# Fitting an antibody to a charged face of a Crp-type domain

A surface crowded with lysine, arginine and acidic residues poses a chemical problem: its charged groups are already well served by water. A binder that covers them must supply polar partners in the right places while fitting the helices, strands and loops beneath. Here that surface belonged to an HTH crp-type domain-containing protein from Pseudomonas sp. FW305-BF6, and the binder was an antibody Fv.

Target sequence: METRVLTMLRQLATAYGTETKKGVTITIPFTHQELAYVIGSSRVSVSYVMNDLCEKGIIEKQKGRYTILRSS

Starting antibody: VH: EVQLVESGGGLVQPKGSLKLSCAASGFTFSSFSMNWVRQAPGKGLEWVARIMRKSVNYATYYADSVKDRFTISRDDSQSMLYLQMNNLKTEDTAMYYCVRTRLLSSGASADERREYWGQGTLVTVSA VL: DIQMTQSTSSLSASLGDRVTISCRASQDVNYILNWYQQKPDGTVKVLIYYARELASGVPSRFSGSGSGTDYSLTISNLEQEDIATYFCQQKDDYPWTFGGGTKLEIK

Predicted complex (target, then binder):
């Protein structure tokens, strides 16, 4: 499931992303429920995965926007 | 045994500077994101800053109240976390805690999946 | 910024009681909410991750619940060692913010 969530986020970043110092910020709003619909999973499961990605430093959420962080 | 020991607190005048240190032991320091959290006397907890691991270029985050005055940094070779505090204000008077976040990777031990807090170091900013 | 409100700042209860501490977020925090215990000596530890995941070594009499903007910490069978201040924290959106705390006293 983590792979599906991250793939969707990368697709959103390709379509709606803006380069920043830290990575690529997805410029459109979306909800965990909307991700869950697209992925075919529950909102709770998506929320846990999104938090895990944040804790791992793969993504961040700041001021309502998600950024996919650039790795070194 | 995981240990986080803060130091460098003390009495300082407004507009002064102070550098806090946190010595980490008992775990692989470079694998973890680190934070500073503070508590003003008689008040609640306030998150201050976070620094991520090398693999994400040591990305940093700050509370608005300290942005551009405080700098979080780390030295992975010495297992040290730092907080450089410049242009100090009386509002910065607080106990400052070093906090290790949990590691959620698939190889993480039960100990590594826990958040740990140090005992804190007191900073007093007074004329 | 997301504001976290603990409407009860102080709570008094008897040993053996069941108490519930509330936390309200100014917007949906997607279950990404922790509960912390601060003992009178200043020592802080996490009790609950993700609204309801009990941290390792925490007694099962502690539990968390809630969703959206409304979350709760429940302590069953209150013991003397539970005298502390309890804080919620959202980690959904930077800056990460804490509630104002609820001080639990035992009569």
């Amino acid at each position: 499931m983590e792979t599906r969530v991250l793939t969707m986020l990368r697709q959103l970043a390709t379509a709606y992303g803006t380069e920043t110092k830290k990575g690529v910020t997805i410029t459109i709003p979306f909800t965990h429920q909307e991700l869950a619909y697209v992925i075919g999973s529950s909102r709770v499961s998506v929320s846990y995965v999104m938090n895990d990605l944040c804790e791992k430093g793969i993504i961040e959420k700041q001021k309502g926007r998600y950024t996919i962080l650039r790795s070194s | 045994e995981v240990q986080l020991v803060e130091s460098g607190g003390g009495l300082v005048q407004p507009k002064g500077s102070l550098k806090l240190s946190c010595a980490a032991s008992g775990f692989t320091f470079s694998s973890f994101s680190m934070n500073w959290v503070r508590q003003a006397p008689g008040k609640g907890l306030e998150w201050v800053a976070r620094i991520m691991r090398k693999s994400v270029n040591y990305a940093t985050y700050y509370a608005d109240s300290v942005k551009d005055r405080f700098t979080i940094s780390r030295d992975d070779s010495q297992s040290m976390l730092y907080l450089q505090m410049n242009n100090l204000k009386t509002e910065d008077t607080a106990m400052y805690y070093c906090v290790r976040t949990r590691l959620l990777s698939s190889g993480a031990s039960a100990d590594e999946r826990r958040e740990y807090w140090g005992q804190g170091t007191l900073v007093t900013v007074s004329a | 910024d997301i504001q976290m409100t603990q409407s009860t700042s102080s709570l008094s209860a008897s040993l053996g009681d069941r108490v519930t501490i509330s936390c309200r977020a100014s917007q949906d925090v997607n279950y990404i909410l922790n509960w912390y215990q601060q003992k009178p000596d200043g020592t802080v530890k996490v009790l609950i991750y993700y609204a309801r995941e009990l941290a390792s070594g925490v007694p099962s009499r502690f539990s968390g619940s809630g969703s959206g903007t409304d979350y709760s910490l429940t302590i069953s069978n209150l013991e003397q060692e539970d005298i502390a201040t309890y804080f919620c924290q959202q980690k959904d959106d930077y800056p990460w913010t804490f509630g104002g705390g609820t001080k639990l006293e035992i009569k």

No assay was run: the structures were predicted, and every outcome was a computed judgement of the interface.

H: and L: mark the antibody's heavy and light chains, each numbered sequentially, and target residues have no prefix. Each candidate was built on and compared with the incumbent, the best design so far. Its replacements were carried forward only if the modelled interface improved.

## 1. H:S55K, L:N30L and L:Y50F

In CDR-H2, H:S55 hydrogen-bonded to S72 through its backbone. L:N30 in CDR-L1 lay against H32 and bonded to R43, while L:Y50 in CDR-L2 covered Y48 and N51, bonding to the latter.

The modelled interface deteriorated. H:K55 kept the backbone bonds, but leucine and phenylalanine preserved packing without the bonds to R43 and N51. Removing these polar partners may have been costly, although salt bridges to E55 and K63 also disappeared.

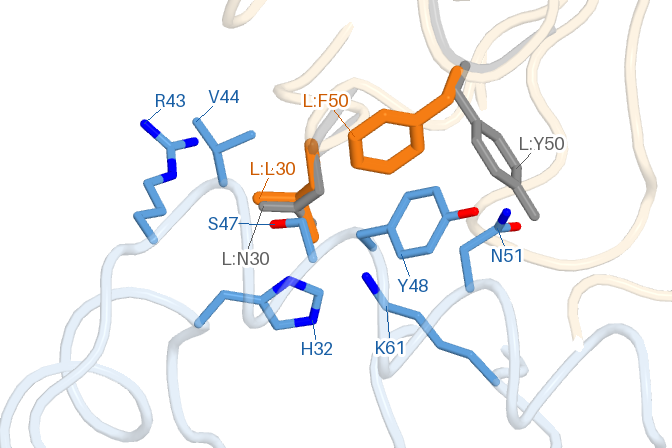
L:Y50F and L:N30L near H32, R43, Y48 and N51, with old side chains gray, new ones orange and target residues blue. Each close-up shows one of several predicted models, with close polar atoms joined by dashes; only those that persist from model to model count as bonds in the text.

## 2. H:S55K, H:N57G, L:N30K and L:W96Y

H:S55 and H:N57 held the target's tail, the asparagine bonding to the R70 backbone and touching S72. L:N30 met H32 and R43, and L:W96 in CDR-L3 had no stable contact.

The modelled interface deteriorated sharply, leaving no reliable pose. A lysine facing R43 could have been repelled, and glycine offered no side chain to the tail, but neither explanation could be checked.

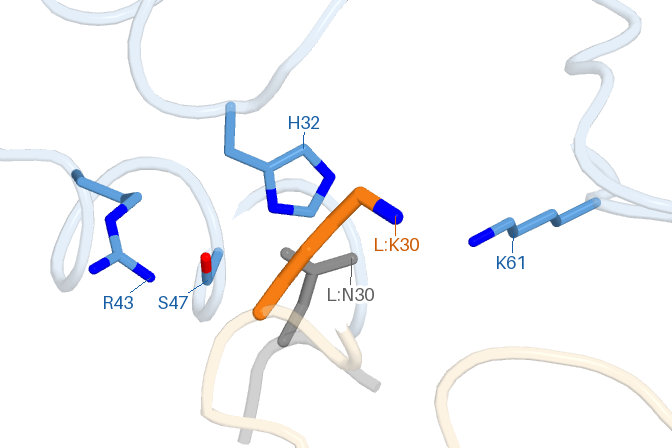
L:N30K with H32, R43, S47 and K61.

## 3. H:S31D, H:M52K, L:R52K and L:K91R

H:S31 in CDR-H1 had no lasting contact. H:M52 grazed the stretch from C54 to G57, L:K91 grazed E55, and L:R52 hydrogen-bonded to Y48.

A large deterioration followed in the model. H:K52 found the C54 backbone, but the shorter L:K52 lost Y48, and H:S55 released S72. H:D31 and L:R91 made no stable contact. The new bond apparently failed to offset the losses.

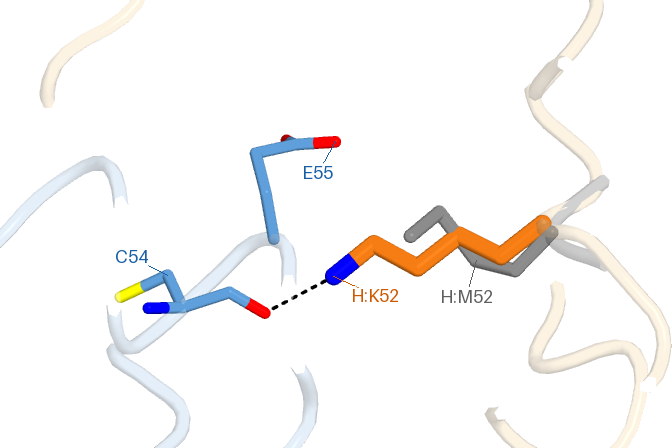
H:M52K beside C54 and E55, with the old binder laid onto the new pose.

## 4. H:T101P, L:N30M and L:R52Y

H:T101 in CDR-H3 only brushed E55, whereas L:N30 and L:R52 hydrogen-bonded to R43 and Y48, respectively.

The modelled interface deteriorated so far that no placement was trustworthy. Methionine is a poor partner for arginine's hydrogen-bond donors, and proline might have distorted CDR-H3, but the cause remained unresolved.

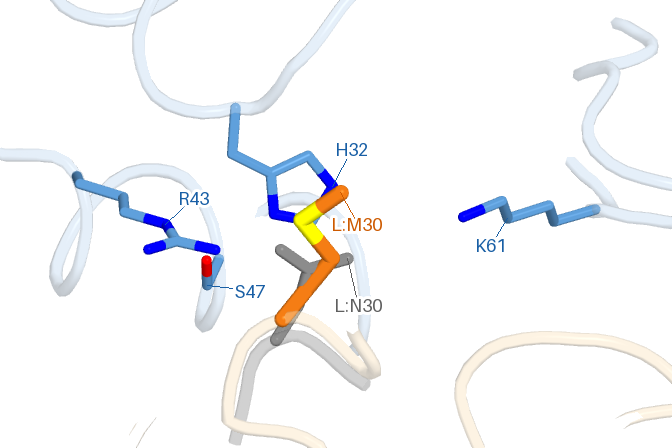
L:N30M near H32, R43, S47 and K61.

## 5. H:R53Y, H:L104Q and L:D93Y

H:R53 bonded to the K56 backbone, and H:L104 rested on D52 and E55. In CDR-L3, L:D93 lay along K61, Q62 and K63 and bonded to the backbone of K63 and G64.

Again the modelled interface deteriorated severely, without a dependable pose. Three contacting side chains had changed character together, so none could be blamed individually.

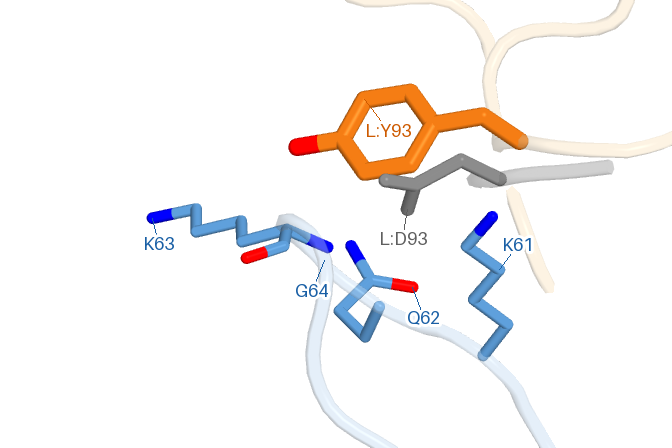
L:D93Y with K61, Q62, K63 and G64.

## 6. L:D93Y

This candidate changed only the aspartate lying along K61 to K63 and bonding to the backbone of K63 and G64.

That replacement sufficed for a large deterioration of the modelled interface. Tyrosine touched and bonded to K61 but lost the other contacts, and the heavy chain lost bonds to R70 and K22. A compact carboxylate probably suited this lysine-rich turn because it could accept backbone hydrogen bonds where a bulky ring could not fit.

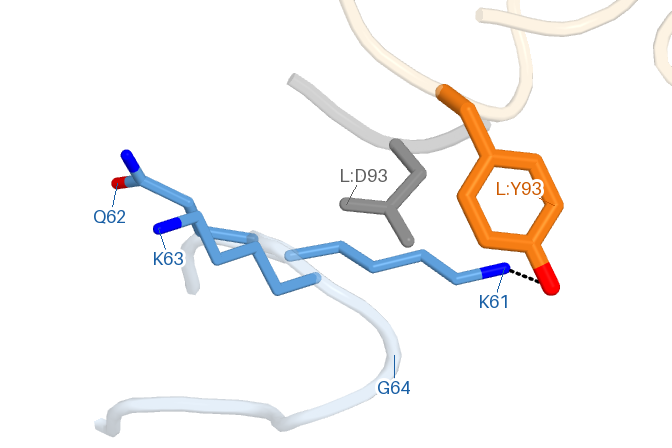
L:D93Y alone, beside K61, Q62, K63 and G64.

## 7. H:G107P

Proline replaced a flexible CDR-H3 glycine that had no persistent target contact.

The modelled interface was essentially unchanged. Proline made no contact either, and any stiffening of the loop brought no evident benefit.

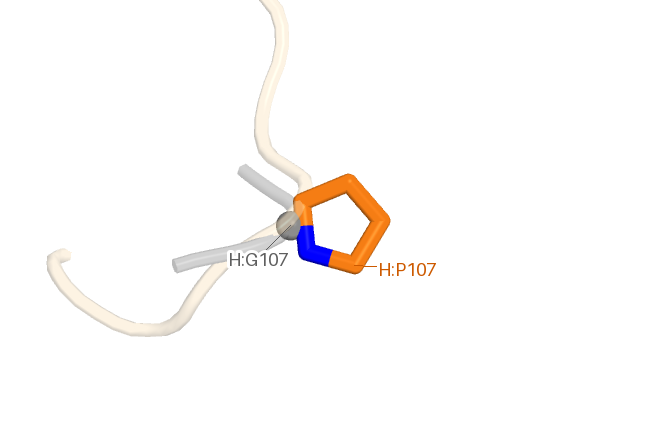
H:G107P, with no target residue close enough to be drawn.

## 8. H:K54N, H:N57R and L:Y94G

The H:K54 backbone bonded to S72, and H:N57 engaged R70 and S72. L:Y94 paired with K61 backbone to backbone and leaned on Q62.

The modelled interface improved, making this candidate the incumbent. H:N54 retained its bond, while H:R57 bonded to the S71 backbone and lay against R70 despite their like charges. L:G94 made backbone bonds with both K61 and K63, and H:R50 switched its salt bridge from E55 to E60. Extra backbone pairing may have helped, but the contributions were inseparable.

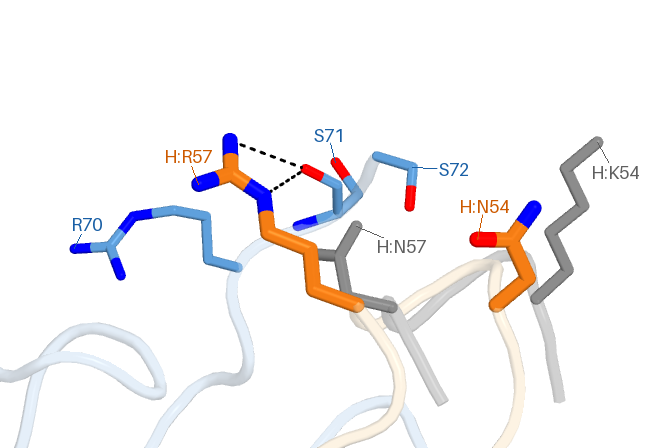
H:N57R and H:K54N beside R70, S71 and S72.

## 9. H:R57S, L:D28E and L:Y31K

H:R57 contacted R70 and S71. In CDR-L1, L:D28 formed a salt bridge with R43, and L:Y31 covered V44.

This combination made the modelled interface deteriorate markedly. Serine bonded to S72 instead and glutamate preserved the bridge, but lysine found no stable partner. Uncovering the hydrophobic V44 and shortening H:R57 were both plausible costs.

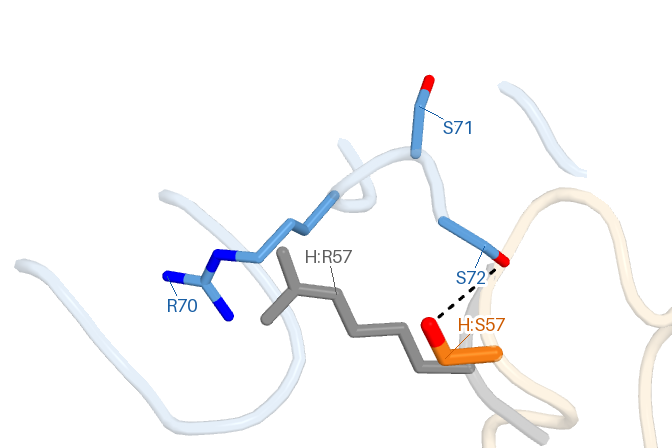
H:R57S with R70, S71 and S72.

## 10. L:Y50T

In the incumbent, L:Y50 rested against Y48 and N51 on a target helix. Threonine offered a much smaller, branched side chain.

The modelled interface improved, and L:T50 was carried forward. It packed against Y48 and bonded to it through its own backbone, while L:R52 regained its bond to Y48. Removing the ring probably let CDR-L2 settle better around the target's tyrosine.

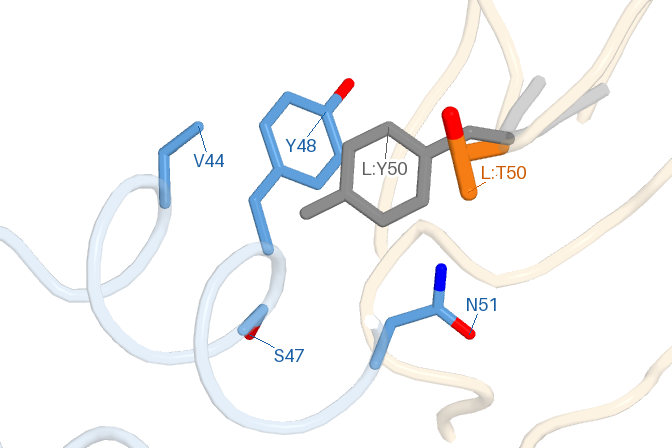
L:Y50T near V44, S47, Y48 and N51.

## 11. H:R53T, L:N30A and L:R52F

All three original side chains made hydrogen bonds: H:R53 to the K56 backbone, L:N30 to R43 and L:R52 to Y48.

With them replaced, the modelled interface deteriorated. Threonine had no steady partner, alanine and phenylalanine made only glancing contact, and L:T50 lost Y48. Short or nonpolar side chains apparently could not substitute for this set of polar links.

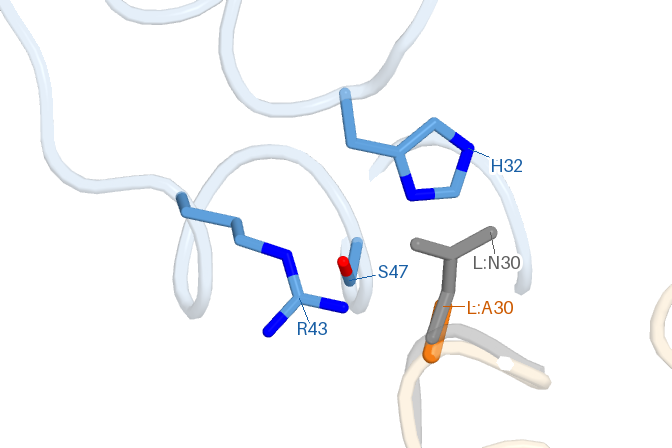
L:N30A with H32, R43 and S47.

## 12. L:G94Y

Tyrosine returned where glycine had been pairing with the backbone of K61 and K63.

The modelled interface held level, so glycine stayed. Tyrosine recovered Q62 and kept the K61 bond but lost the one to K63. The shared backbone pairing seemed to matter more than the side chain, and glycine alone was unlikely to explain candidate 8.

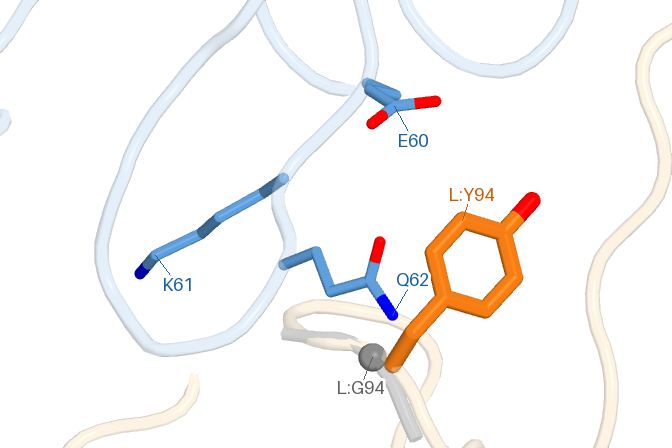
L:G94Y beside E60, K61 and Q62.

## 13. H:R57N

Asparagine was restored where arginine touched R70 and S72 and bonded to the S71 backbone.

Little changed in the modelled interface, and arginine remained. Asparagine bonded to the R70 backbone and touched S72, suggesting that either side chain could hold the tail.

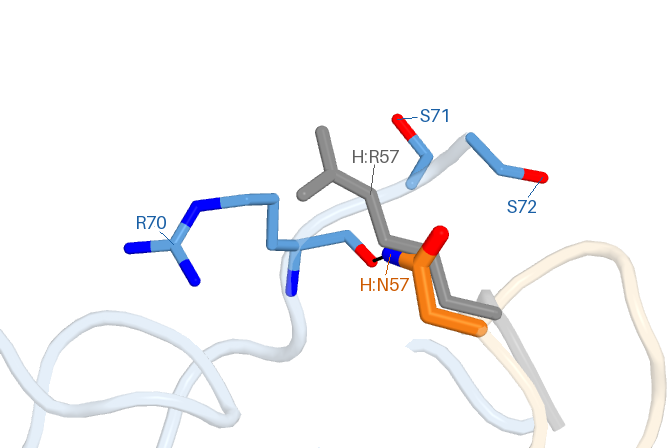
H:R57N near R70, S71 and S72.

## 14. H:G107P

The CDR-H3 glycine, still without a stable contact, was replaced in the newer incumbent.

Once more the modelled interface neither improved nor deteriorated appreciably. Proline stayed clear of the target, which probably explained the tolerance.

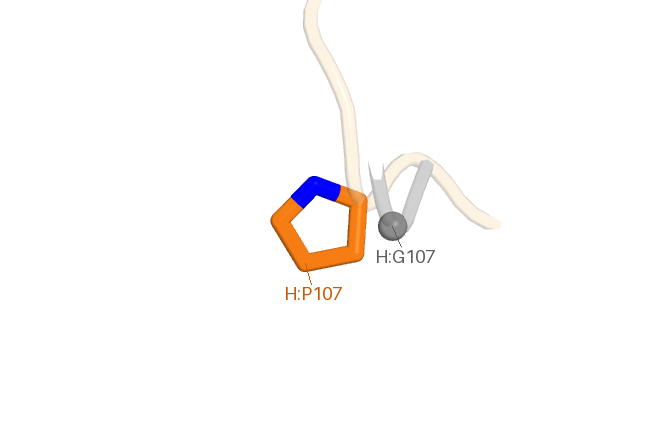
H:G107P in the newer background, with no target residue near enough to be drawn.

## 15. L:N30Q, L:Y31M and L:T50N

L:N30 engaged H32 and R43, L:Y31 covered V44, and L:T50 sat against Y48.

The modelled interface deteriorated substantially. The longer glutamine reached T31 and the H32 backbone but no longer bonded to R43, which also lost its bridge to L:D28. Methionine left V44, and asparagine merely brushed N51. Shape and reach seemed to matter even when polarity was conserved.

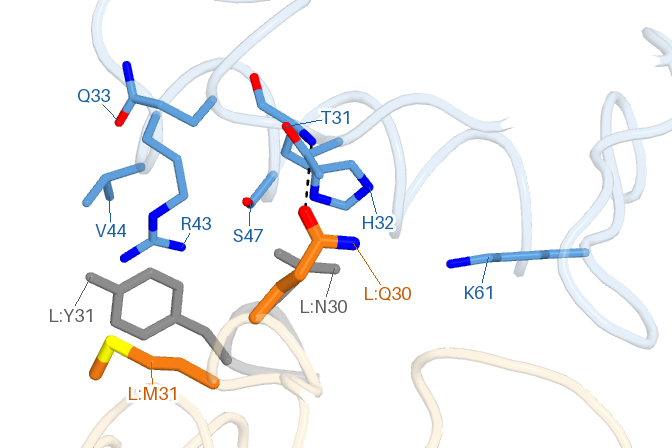
L:N30Q and L:Y31M with T31, H32, R43 and V44.

## 16. H:N54K, H:V56A, L:K91R and L:G94Y

The H:N54 backbone bonded to S72, and H:V56 touched L69. L:K91 had no stable partner, while L:G94 paired with K61 and K63.

Together these replacements improved the modelled interface, and all entered the incumbent. L:Y94 now combined both backbone bonds with packing on Q62. H:R50 returned to E55, and H:Y61 bonded to E60. Yet H:K54 and L:R91 had no steady contacts, H:A56 only grazed K56 and G57, and L:G94Y alone had been neutral. The contacts did not reveal which replacement deserved credit.

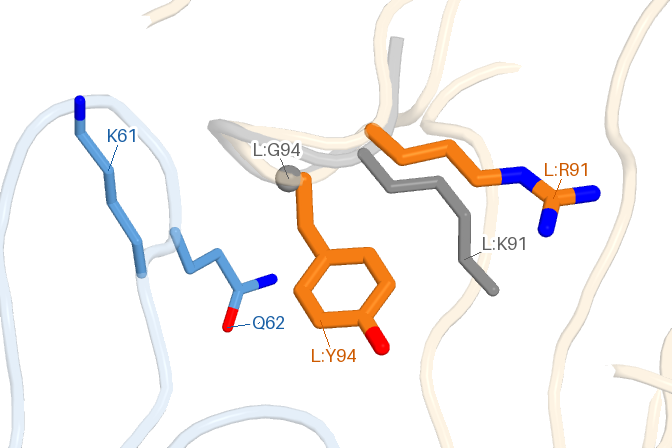
L:G94Y and L:K91R near K61 and Q62.

## 17. H:R53K, L:D28T, L:R52H and L:D92E

H:R53 now bonded to the E55 backbone, and L:R52 skimmed V44 and Y48. L:D28 and L:D92 formed salt bridges with R43 and K61, respectively.

The result was a steep deterioration of the modelled interface. Glutamate kept the K61 bridge, but lysine lost the backbone bond, and threonine and histidine had no lasting contacts. L:N30 and L:Y31 also released R43 and V44, suggesting that the acid at L:28 had helped position CDR-L1.

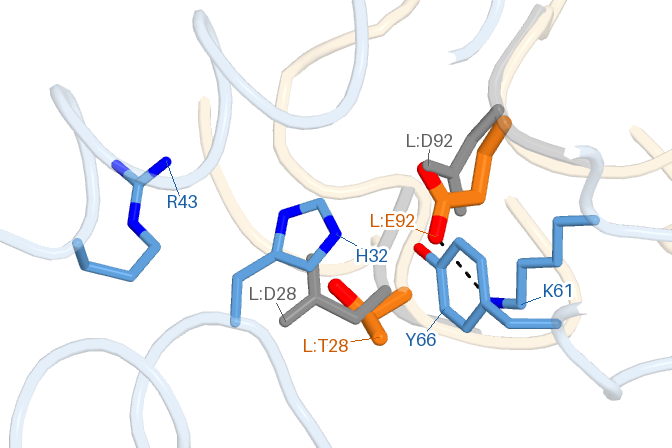
L:D92E and L:D28T with H32, R43, K61 and Y66.

## 18. H:R50K, H:R53W, L:R52Y and L:D92S

H:R50 and H:R53 held E55 by its side chain and backbone, respectively. L:R52 lightly touched V44 and Y48, and L:D92 paired with K61.

The modelled interface deteriorated heavily, and no credible pose emerged. Disturbing the partners of both E55 and K61 may have removed too much charge complementarity.

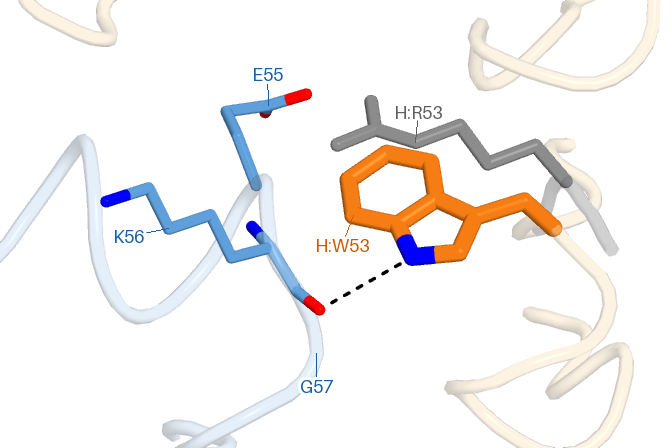
H:R53W beside E55, K56 and G57.

## What this target wants from a binder

Candidate 16 was the best design, with a confidently predicted interface far better than the starting one. Its net replacements were H:V56A, H:N57R, L:Y50T and L:K91R.

Final antibody: VH: EVQLVESGGGLVQPKGSLKLSCAASGFTFSSFSMNWVRQAPGKGLEWVARIMRKSARYATYYADSVKDRFTISRDDSQSMLYLQMNNLKTEDTAMYYCVRTRLLSSGASADERREYWGQGTLVTVSA VL: DIQMTQSTSSLSASLGDRVTISCRASQDVNYILNWYQQKPDGTVKVLIYTARELASGVPSRFSGSGSGTDYSLTISNLEQEDIATYFCQQRDDYPWTFGGGTKLEIK

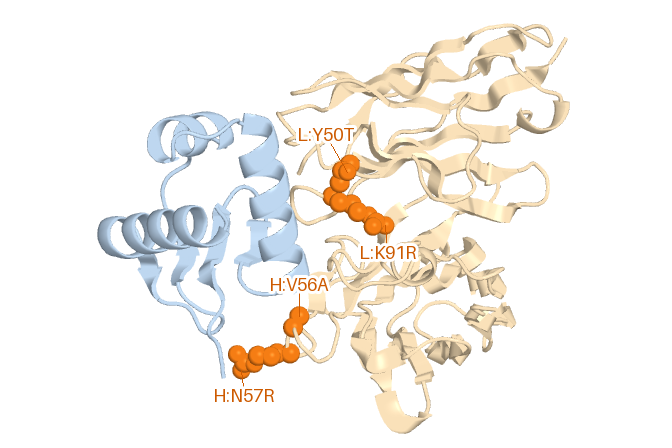
The whole final complex, with the target pale blue, the binder pale orange and side chains differing from the start as orange spheres.

The clearest evidence came from single replacements. The predictions favored aspartate over tyrosine at L:93, against the K63 and G64 backbone, and threonine over tyrosine at L:50, against Y48. They accepted glycine or tyrosine at L:94, which paired with K61 through its backbone, and asparagine or arginine at H:57, along the tail.

Less directly, the predictions favored keeping matched charges: acids at L:28 for R43 and L:92 for K61, with L:D1 and H:D64 meeting K63, and arginines at H:50 and H:53 around E55. The favored design also kept L:N30 bonded to R43 and H:Y61 to E60, with packing from L:Y31 on V44, L:I32 on Y48 and N51, and H:L104 on D52 and E55.

The models argued against a bulky ring at L:93 and against stripping several polar contacts at once. Every candidate that replaced L:N30, L:Y31, L:R52 or H:R53 deteriorated, though always with other replacements present, so the predictions favored leaving those side chains in place.